# Side-chain edits in a minibinder for phosphoesterase YjcG

A loop phenylalanine of the bacterial phosphoesterase YjcG sits where the first and third helices of an 89-residue minibinder meet the target. Nothing here has been assayed: the structures and all effects on binding are a model's predictions.

Target sequence: MSEGHISPTVRPGQVYAGVVIRLPEPLGRELRDWRASFGDTQAGTVPAHITLMISARGKDWDELVAHVRDVVSGWEPFHVEINGTGTFRPLTPVVYLRIGRGFEECVRLHRELHGDAMHSASPFEFHPHVTLAHGTTEEDLDRAQAMLRTYRAGFMVDHIDLYEADEHGAWHVRDRIPFGAGAVGHRGGH

Starting binder sequence: SKELQREVDKFVKLAEEANKKLDKAYKKLIKYEDDEEGKEEREEEARKALKEYLDVMKDFNKFVDKNEDDLSDKEWDQYYDAKNMFDYL

In silico complex, binder last:
Amino acid sequence: MSEGHISPTVRPGQVYAGVVIRLPEPLGRELRDWRASFGDTQAGTVPAHITLMISARGKDWDELVAHVRDVVSGWEPFHVEINGTGTFRPLTPVVYLRIGRGFEECVRLHRELHGDAMHSASPFEFHPHVTLAHGTTEEDLDRAQAMLRTYRAGFMVDHIDLYEADEHGAWHVRDRIPFGAGAVGHRGGH
Amino acid sequence: SKELQREVDKFVKLAEEANKKLDKAYKKLIKYEDDEEGKEEREEEARKALKEYLDVMKDFNKFVDKNEDDLSDKEWDQYYDAKNMFDYL
């Protein structure tokens, strides 16, 4: 049994809630096609994204939505630039796209979403990225890392998507929360 | 229930100790990703840290399997937190 492939699992009777920046079209579709070409079997069910928070204990969806809305109500849109590839090997079988511009914004947004008391399942220092290939062969991972080594793309981030992962790992986007929804009131609280 | 909570706390502590080594190895891998000098050493350190974590989780999985019907919601949350710590990688 390969215990080295650590992926989120769903506790029976629960779903994971993901708080993500979903890459806009047509960029999102382009990257899903690349991901599929590297043999990643989840490419068809997982859209291109930057993960900001995973809630393994999200029992109350409305509370999660309210929390995310409160956090992003004070945010202005920001640019993200993708710049080449990296890998988490040998820790996980992942090749990812590196974030250049927008890296610090993603880190700050991650921190604000987690707050002082908000639990995080990951002990690792947050490193925003876009997964390009996960759990494929070493040959496919090497190919992914090499083929997109000089890949560059850019996009604006102006909203957060909230998704549920079902028991089969398929993503179901339930809410899209725009930045600045309460910005006038929140920012006006001088 | 009190005895189960103590055992779960023990596994969580062991996983957290292994996670410190994993995070240390992870930070070196990221910081020096483009540096070919010392790459084999950094990767071996990461593999050793990963093995340590996986060994802890192997025992934790067995404990949970044996006590599946008796764990509290809190204990299940602690277990899945330990099991899913690579969510961002």
């Amino acid at each position: 049994m390969s215990e080295g492939h650590i992926s989120p699992t769903v506790r029976p009777g629960q779903v994971y809630a993901g708080v993500v920046i979903r890459l806009p079209e047509p960029l999102g579709r382009e990257l899903r096609d690349w991901r599929a070409s590297f043999g990643d079997t989840q490419a068809g069910t997982v859209p291109a994204h930057i993960t900001l928070m995973i809630s393994a204990r999200g029992k109350d969806w409305d509370e999660l939505v309210a929390h995310v809305r409160d956090v992003v109500s004070g945010w202005e849109p920001f640019h993200v630039e993708i710049n080449g590839t990296g890998t988490f090997r040998p820790l996980t079988p992942v090749v990812y796209l590196r974030i250049g511009r927008g890296f610090e914004e993603c880190v700050r947004l991650h921190r604000e979403l987690h707050g002082d008391a908000m639990h995080s399942a990951s002990p690792f220092e947050f490193h925003p990225h876009v997964t390009l290939a996960h759990g494929t062969t070493e040959e496919d991972l090497d190919r992914a890392q090499a083929m997109l080594r000089t890949y560059r793309a850019g996009f604006m981030v102006d909203h957060i998507d909230l998704y549920e992962a079902d028991e089969h790992g398929a993503w179901h986007v339930r809410d899209r929360i725009p930045f600045g929804a309460g910005a006038v009131g929140h920012r006006g609280g001088h | 229930s009190k005895e189960l909570q103590r055992e779960v706390d023990k596994f969580v502590k062991l996983a957290e100790e292994a996670n410190k080594k994993l995070d240390k190895a992870y930070k070196k891998l990221i910081k020096y990703e483009d540096d070919e000098e010392g790459k084999e050493e950094r990767e071996e350190e990461a593999r050793k840290a990963l093995k340590e974590y996986l060994d802890v989780m192997k025992d934790f999985n067995k404990f949970v399997d044996k006590n599946e019907d008796d764990l509290s919601d809190k204990e299940w949350d602690q277990y899945y937190d330990a099991k899913n710590m690579f969510d961002y990688l």

That residue is the target's Phe124. The site also includes the target's loop from Phe88 to Thr92 and its N-terminal segment around Pro8. Each variant is made from, and compared with, the working design, meaning the best binder so far.

1. Y88A/L89G trims the binder's end, where Tyr88 touches target Thr51, Ile54, His110, Ser122 and His129, and Leu89 rests on target Phe88 and Phe124. For this variant, the interface is predicted to bind worse. Neither small residue keeps a stable contact, suggesting that the tail needs bulk at one or both positions.

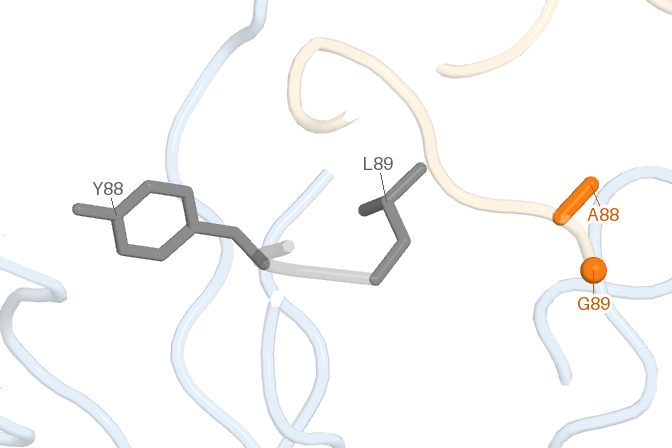
Y88A/L89G, with the old binder laid onto the new pose, old side chains gray and new ones orange; target residues, blue elsewhere, are too distant to appear. Only one of the repeated predictions is pictured each time, with dashes for its possible hydrogen bonds; the text goes by what most predictions agree on, which may be fewer bonds.

2. L89I changes the branching of the binder's last residue, which lies against target Phe88 and Phe124. Predicted affinity shows no real departure from the working design, and the edit is not kept. Ile89 retains both partners and adds target Thr92, so either aliphatic shape appears to fit.

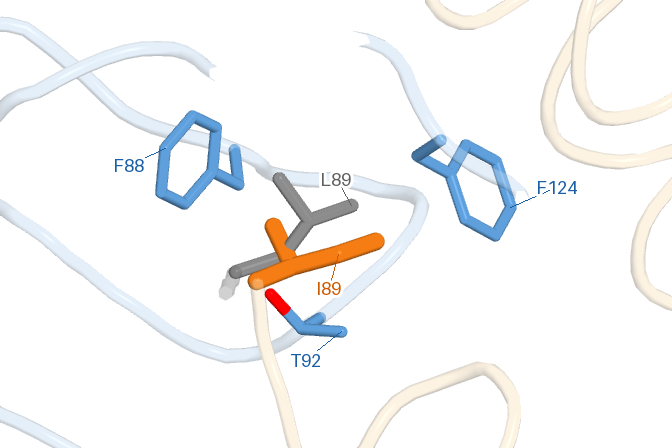
L89I beside target Phe88, Thr92 and Phe124.

3. F86L replaces a ring in the binder's third helix that touches target Thr92 and Phe124. With this edit, the binder is predicted to grip better, and it becomes the working design. Leu86 keeps only Phe124, while binder Tyr88 gains target Ala121 and binder Leu89 gains target Leu91. The smaller side chain may let the tail settle, outweighing a lost salt bridge between binder Glu33 and target Arg98.

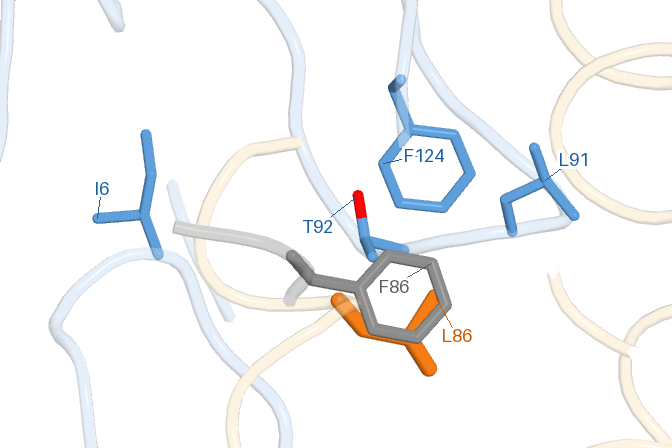
F86L among target Ile6, Leu91, Thr92 and Phe124.

4. Y26I alters a first-helix tyrosine that lies across target Phe88, Leu91, Phe124 and Glu125 and hydrogen-bonds to the Glu125 backbone. The binder carrying it is predicted to underperform the working design. Ile26 reaches only Phe88 and Leu91 on the target, probably because it is shorter, and has no hydroxyl for the hydrogen bond.

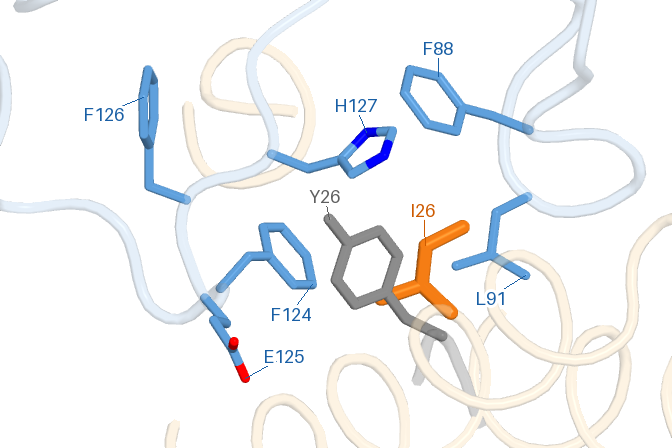
Y26I with target Phe88, Leu91, Phe124 and Glu125.

5. A46E/L89I changes binder Ala46, which sits in the second helix against target Pro90 and Leu91, and binder Leu89, now touching target Phe88, Leu91, Thr92 and Phe124. The modelled interface binds worse. The binder adopts a different pose, with Glu46 grazing target Tyr96 and Arg98 and Ile89 moving to target Tyr16 and Trp171. Since L89I alone was neutral earlier, the likelier cause is a larger, charged residue meeting a nonpolar patch.

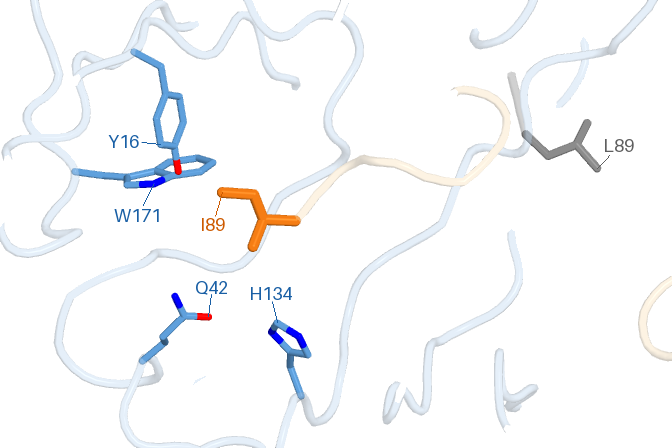
L89I near target Tyr16, Gln42, His134 and Trp171, with the old binder laid onto the new pose.

6. L22P/Y26R/E33D/R47L edits binder Leu22, on target Phe124; Tyr26, spanning target Phe88 and Glu125; Glu33, beside target Gly86, Thr87 and Tyr96; and Arg47, on target Pro90. Computed affinity declines steeply from the working design. Many contacts survive, including the hydrogen bond from position 26, while Asp33 switches to target Arg98. Proline may destabilize the first helix, but no edit can be singled out.

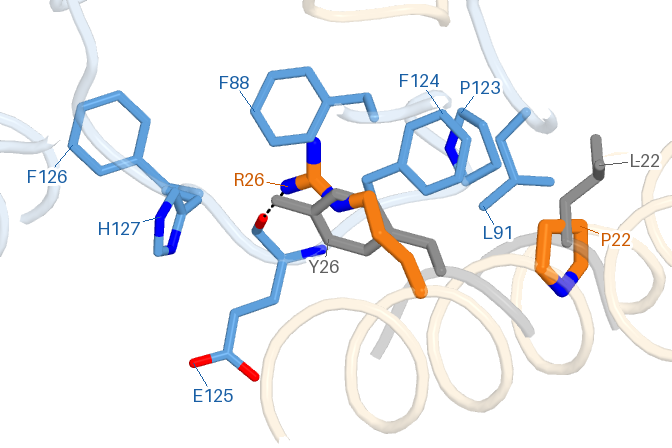
Y26R and L22P with target Phe88, Leu91, Phe124 and Glu125.

7. W76L/D87A shrinks binder Trp76, which leans on target Arg11, and binder Asp87, which touches target Pro8. With these edits, the binder is expected to grip about the same, and neither is kept. Leu76 still meets Arg11, while Ala87 only brushes target Pro8 and Ile54. Neither original side chain seems essential.

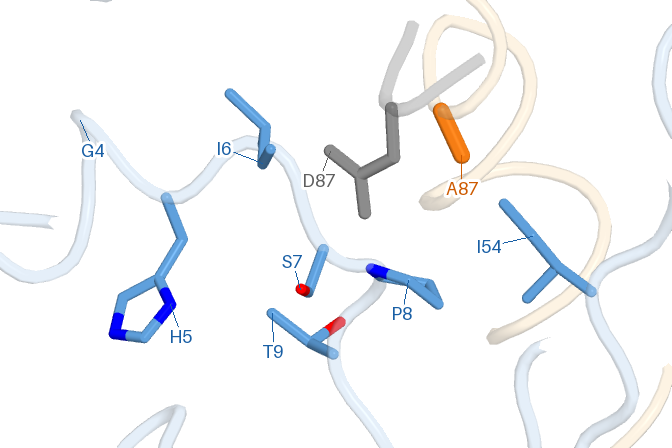
D87A near target Ile6, Pro8 and Ile54.

8. L22F/D23N changes neighbouring binder residues that both touch target Phe124, with Asp23 also hydrogen-bonded to the backbone of target Glu125. This binder falls far short of the working design in predicted binding. It cannot be placed reliably on the target, so contacts offer no explanation. Crowding by the new ring is one possibility.

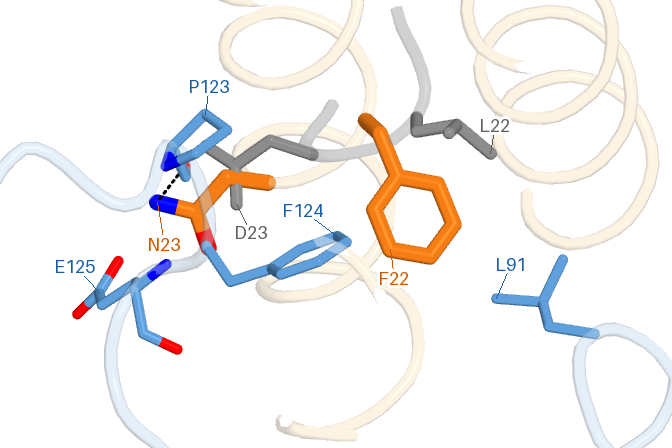
D23N and L22F with target Leu91, Pro123, Phe124 and Glu125.

9. K27R/L29D edits binder Lys27, salt-bridged to target Glu125, and binder Leu29, which covers target Pro90 and Leu91. For this variant, binding is predicted to be far worse, and no dependable arrangement of the complex emerges. Arginine preserves the positive charge, so a carboxylate facing nonpolar residues is the stronger suspect, though it is not tested alone.

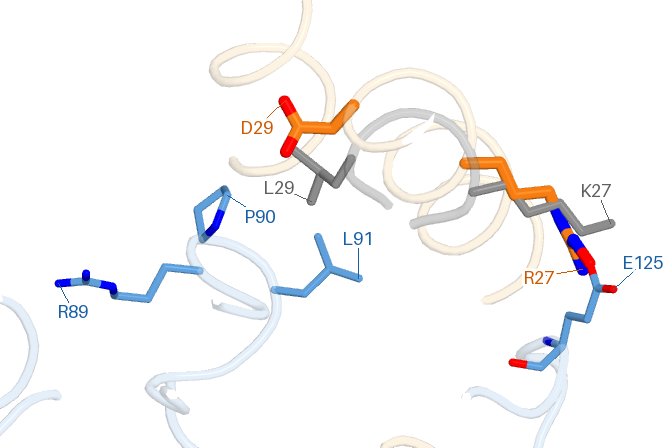
L29D and K27R with target Arg89, Pro90, Leu91 and Glu125.

10. K27I/Y80F/K83R/L89F alters binder Lys27, paired with target Glu125; Tyr80, on target Thr9 and Arg11; Lys83, on target Thr9; and Leu89, against target Phe88, Leu91, Thr92 and Phe124. Predicted affinity declines from the working design. Phe80 and Arg83 keep their partners, but Ile27 cannot form the salt bridge, and Phe89 loses Leu91 and a backbone hydrogen bond to Thr92. Losses at either position could contribute.

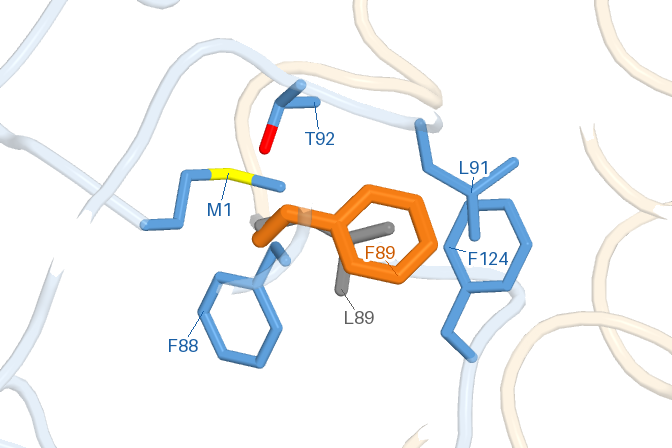
L89F among target Phe88, Leu91, Thr92 and Phe124.

11. Y26K/L29W replaces the binder tyrosine that spans target Phe88, Leu91, Phe124 and Glu125, and the leucine on target Pro90 and Leu91. With this pair, the modelled grip is much weaker. Lys26 retains Leu91 and the hydrogen bond to Glu125 but neither phenylalanine, and Trp29 merely skims target Thr87 and Arg89. Poorer nonpolar packing at both positions is a plausible cause.

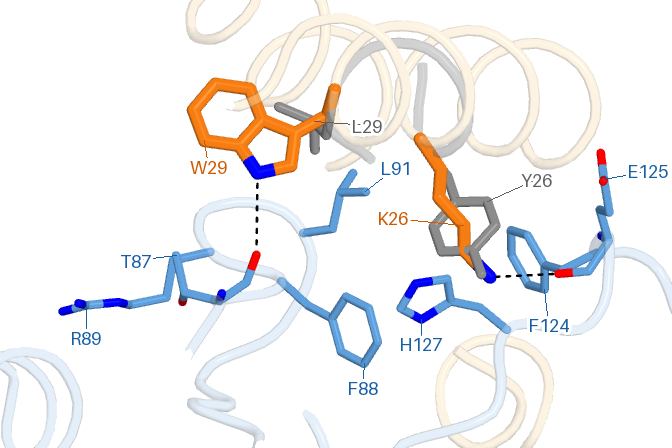
Y26K and L29W with target Thr87, Arg89, Leu91 and Glu125.

12. D34Q/A46F neutralizes binder Asp34, a loop residue paired with target Arg98, and enlarges binder Ala46, next to target Pro90 and Leu91. The resulting binder is predicted to underperform the working design by a wide margin. Its placement is too uncertain for contacts to be read. The ring may not fit where a methyl group did, or the missing charge may matter.

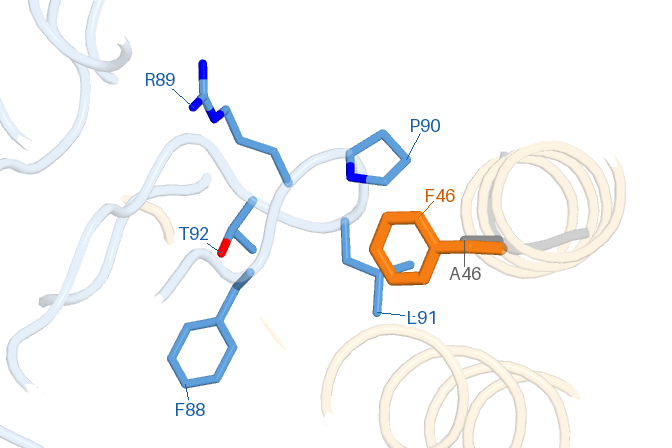
A46F near target Phe88, Pro90 and Leu91, with the variant laid onto the earlier design's pose.

13. I30H/Y80E changes binder Ile30, against target Phe88 and His127, and binder Tyr80, along target Thr9 and Arg11. The interface is computed to bind far worse. Glu80 forms a salt bridge with Arg11, but the pose shifts, His30 finds no lasting partner, and binder Asp23 and Tyr26 lose their hydrogen bonds to target Glu125. The new charge pair apparently cannot make up for a loosened first helix.

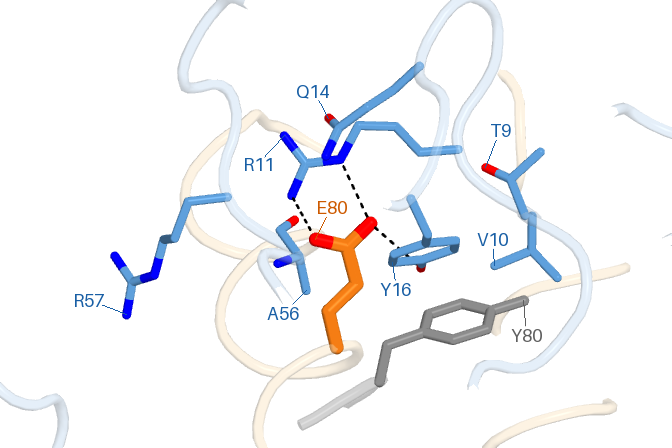
Y80E with target Thr9, Val10, Arg11 and Arg57.

14. D23S/L89I shortens binder Asp23, which touches target Phe124 and the Glu125 backbone, and reshapes binder Leu89, against target Phe88, Leu91, Thr92 and Phe124. Predicted affinity improves over the working design, and both edits are carried forward. Ser23 hydrogen-bonds to the backbone of target Pro123, while Ile89 keeps the leucine's contacts. A small neutral hydroxyl may suit this stretch better than a carboxylate close to the acidic Glu125.

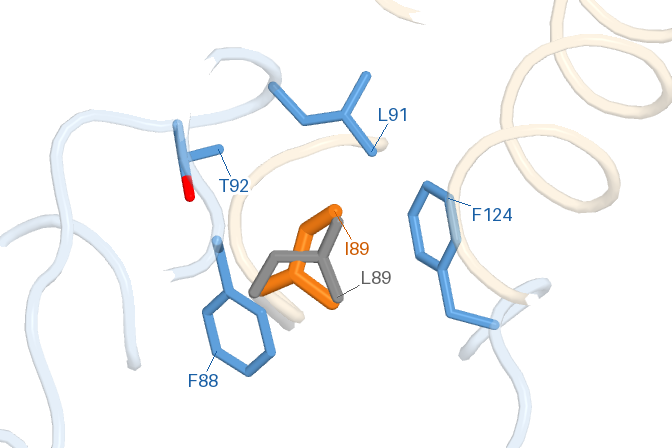
L89I among target Phe88, Leu91, Thr92 and Phe124.

15. S23D puts aspartate back in place of the binder serine bonded to target Pro123, leaving Ile89 in place. With this edit, the binder is predicted to grip worse. Asp23 recovers its earlier contacts, but backbone hydrogen bonds from binder Asp73 to target Arg11 and from binder Ile89 to target Thr92 disappear. This single reversal supports serine as a source of the preceding gain.

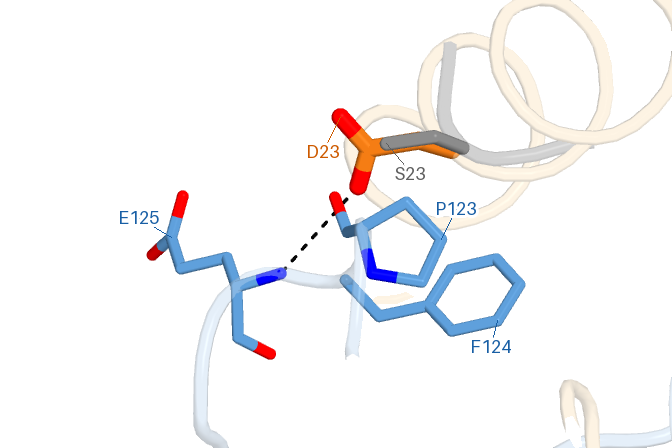
S23D beside target Pro123, Phe124 and Glu125.

16. I89A cuts back the binder's terminal side chain, which nestles among target Phe88, Leu91, Thr92 and Phe124. This binder trails the working design in computed binding. Ala89 leaves that cluster and makes only glancing contact with target Ser2 and Thr51. A methyl group seems too small to anchor the tail, consistent with the first variant.

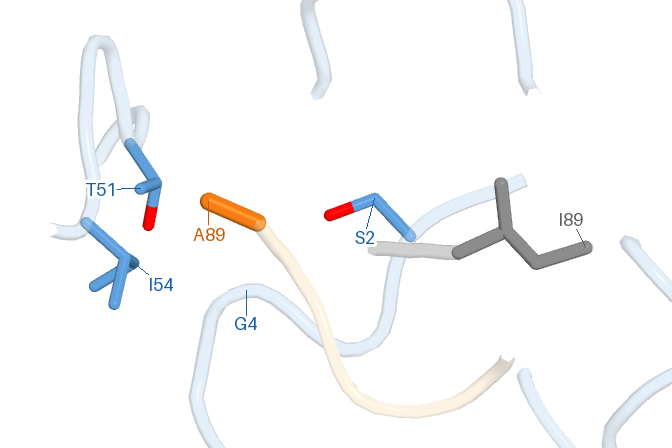
I89A near target Ser2, Gly4, Thr51 and Ile54, with the old binder laid onto the new pose.

17. L22I/S23D/M85A/D87F edits binder Leu22, on target Phe124; Ser23 and Met85, both at target Pro123; and Asp87, which touches target Pro8 and bonds to the Thr9 backbone. For this variant, the interface is predicted to bind better, and all the edits are kept. Phe87 lies along target His5, Ile6, Ser7, Pro8 and Ile54, Ile22 adds target Leu91, and Ala85 adds target Phe124. Asp23 again bonds to target Glu125. Broader nonpolar packing may outweigh the aspartate, which was unfavorable alone, but the credit cannot be assigned to one edit.

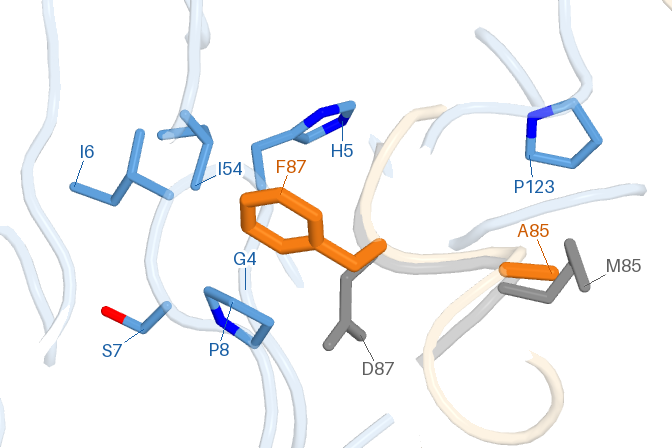
D87F and M85A with target His5, Ile6, Ser7, Pro8, Ile54 and Pro123.

This last variant is the best overall and is predicted to bind far better than the starting design, from which it differs by L22I/M85A/F86L/D87F/L89I.

Final binder sequence: SKELQREVDKFVKLAEEANKKIDKAYKKLIKYEDDEEGKEEREEEARKALKEYLDVMKDFNKFVDKNEDDLSDKEWDQYYDAKNALFYI

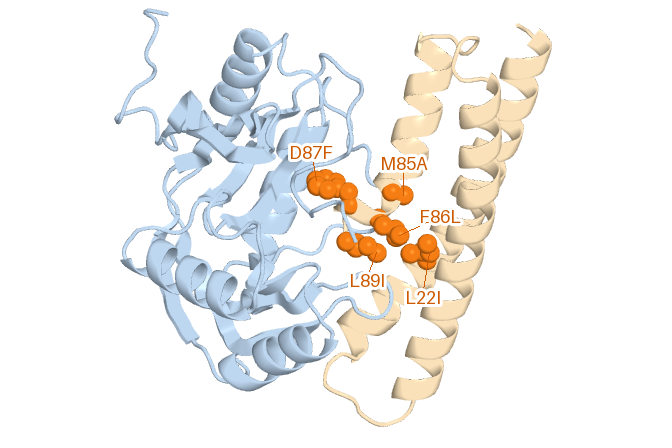
The final complex, with the target pale blue, the binder pale orange and side chains that differ from the start as orange spheres.

The predictions favor a binder that surrounds target Phe88, Leu91 and Phe124 with nonpolar side chains. Binder Tyr26 touches all of them while hydrogen-bonding to the backbone of target Glu125. Around it, the favored residues are medium-sized and aliphatic: leucine or isoleucine at binder positions 22 and 89, leucine over phenylalanine at 86 and, on the evidence of combined edits, Leu29 and Ile30. Alanine at 46 appears to suit the close approach to target Pro90, and phenylalanine at 87, together with alanine at 85, belongs to the best combination, extending the packing along the target's N-terminal segment.

Among the binder's polar positions, serine is preferred to aspartate at 23 in the one direct comparison, although it is untested in the final design. Lys27 facing target Glu125 and Asp34 facing target Arg98 are reasonable to retain, though neither was edited alone. The predictions disfavor replacing Tyr26 or shrinking residue 89. Less certainly, they also argue against proline or a ring at 22, charge or extra bulk at 29 and 46, and histidine at 30 combined with glutamate at 80.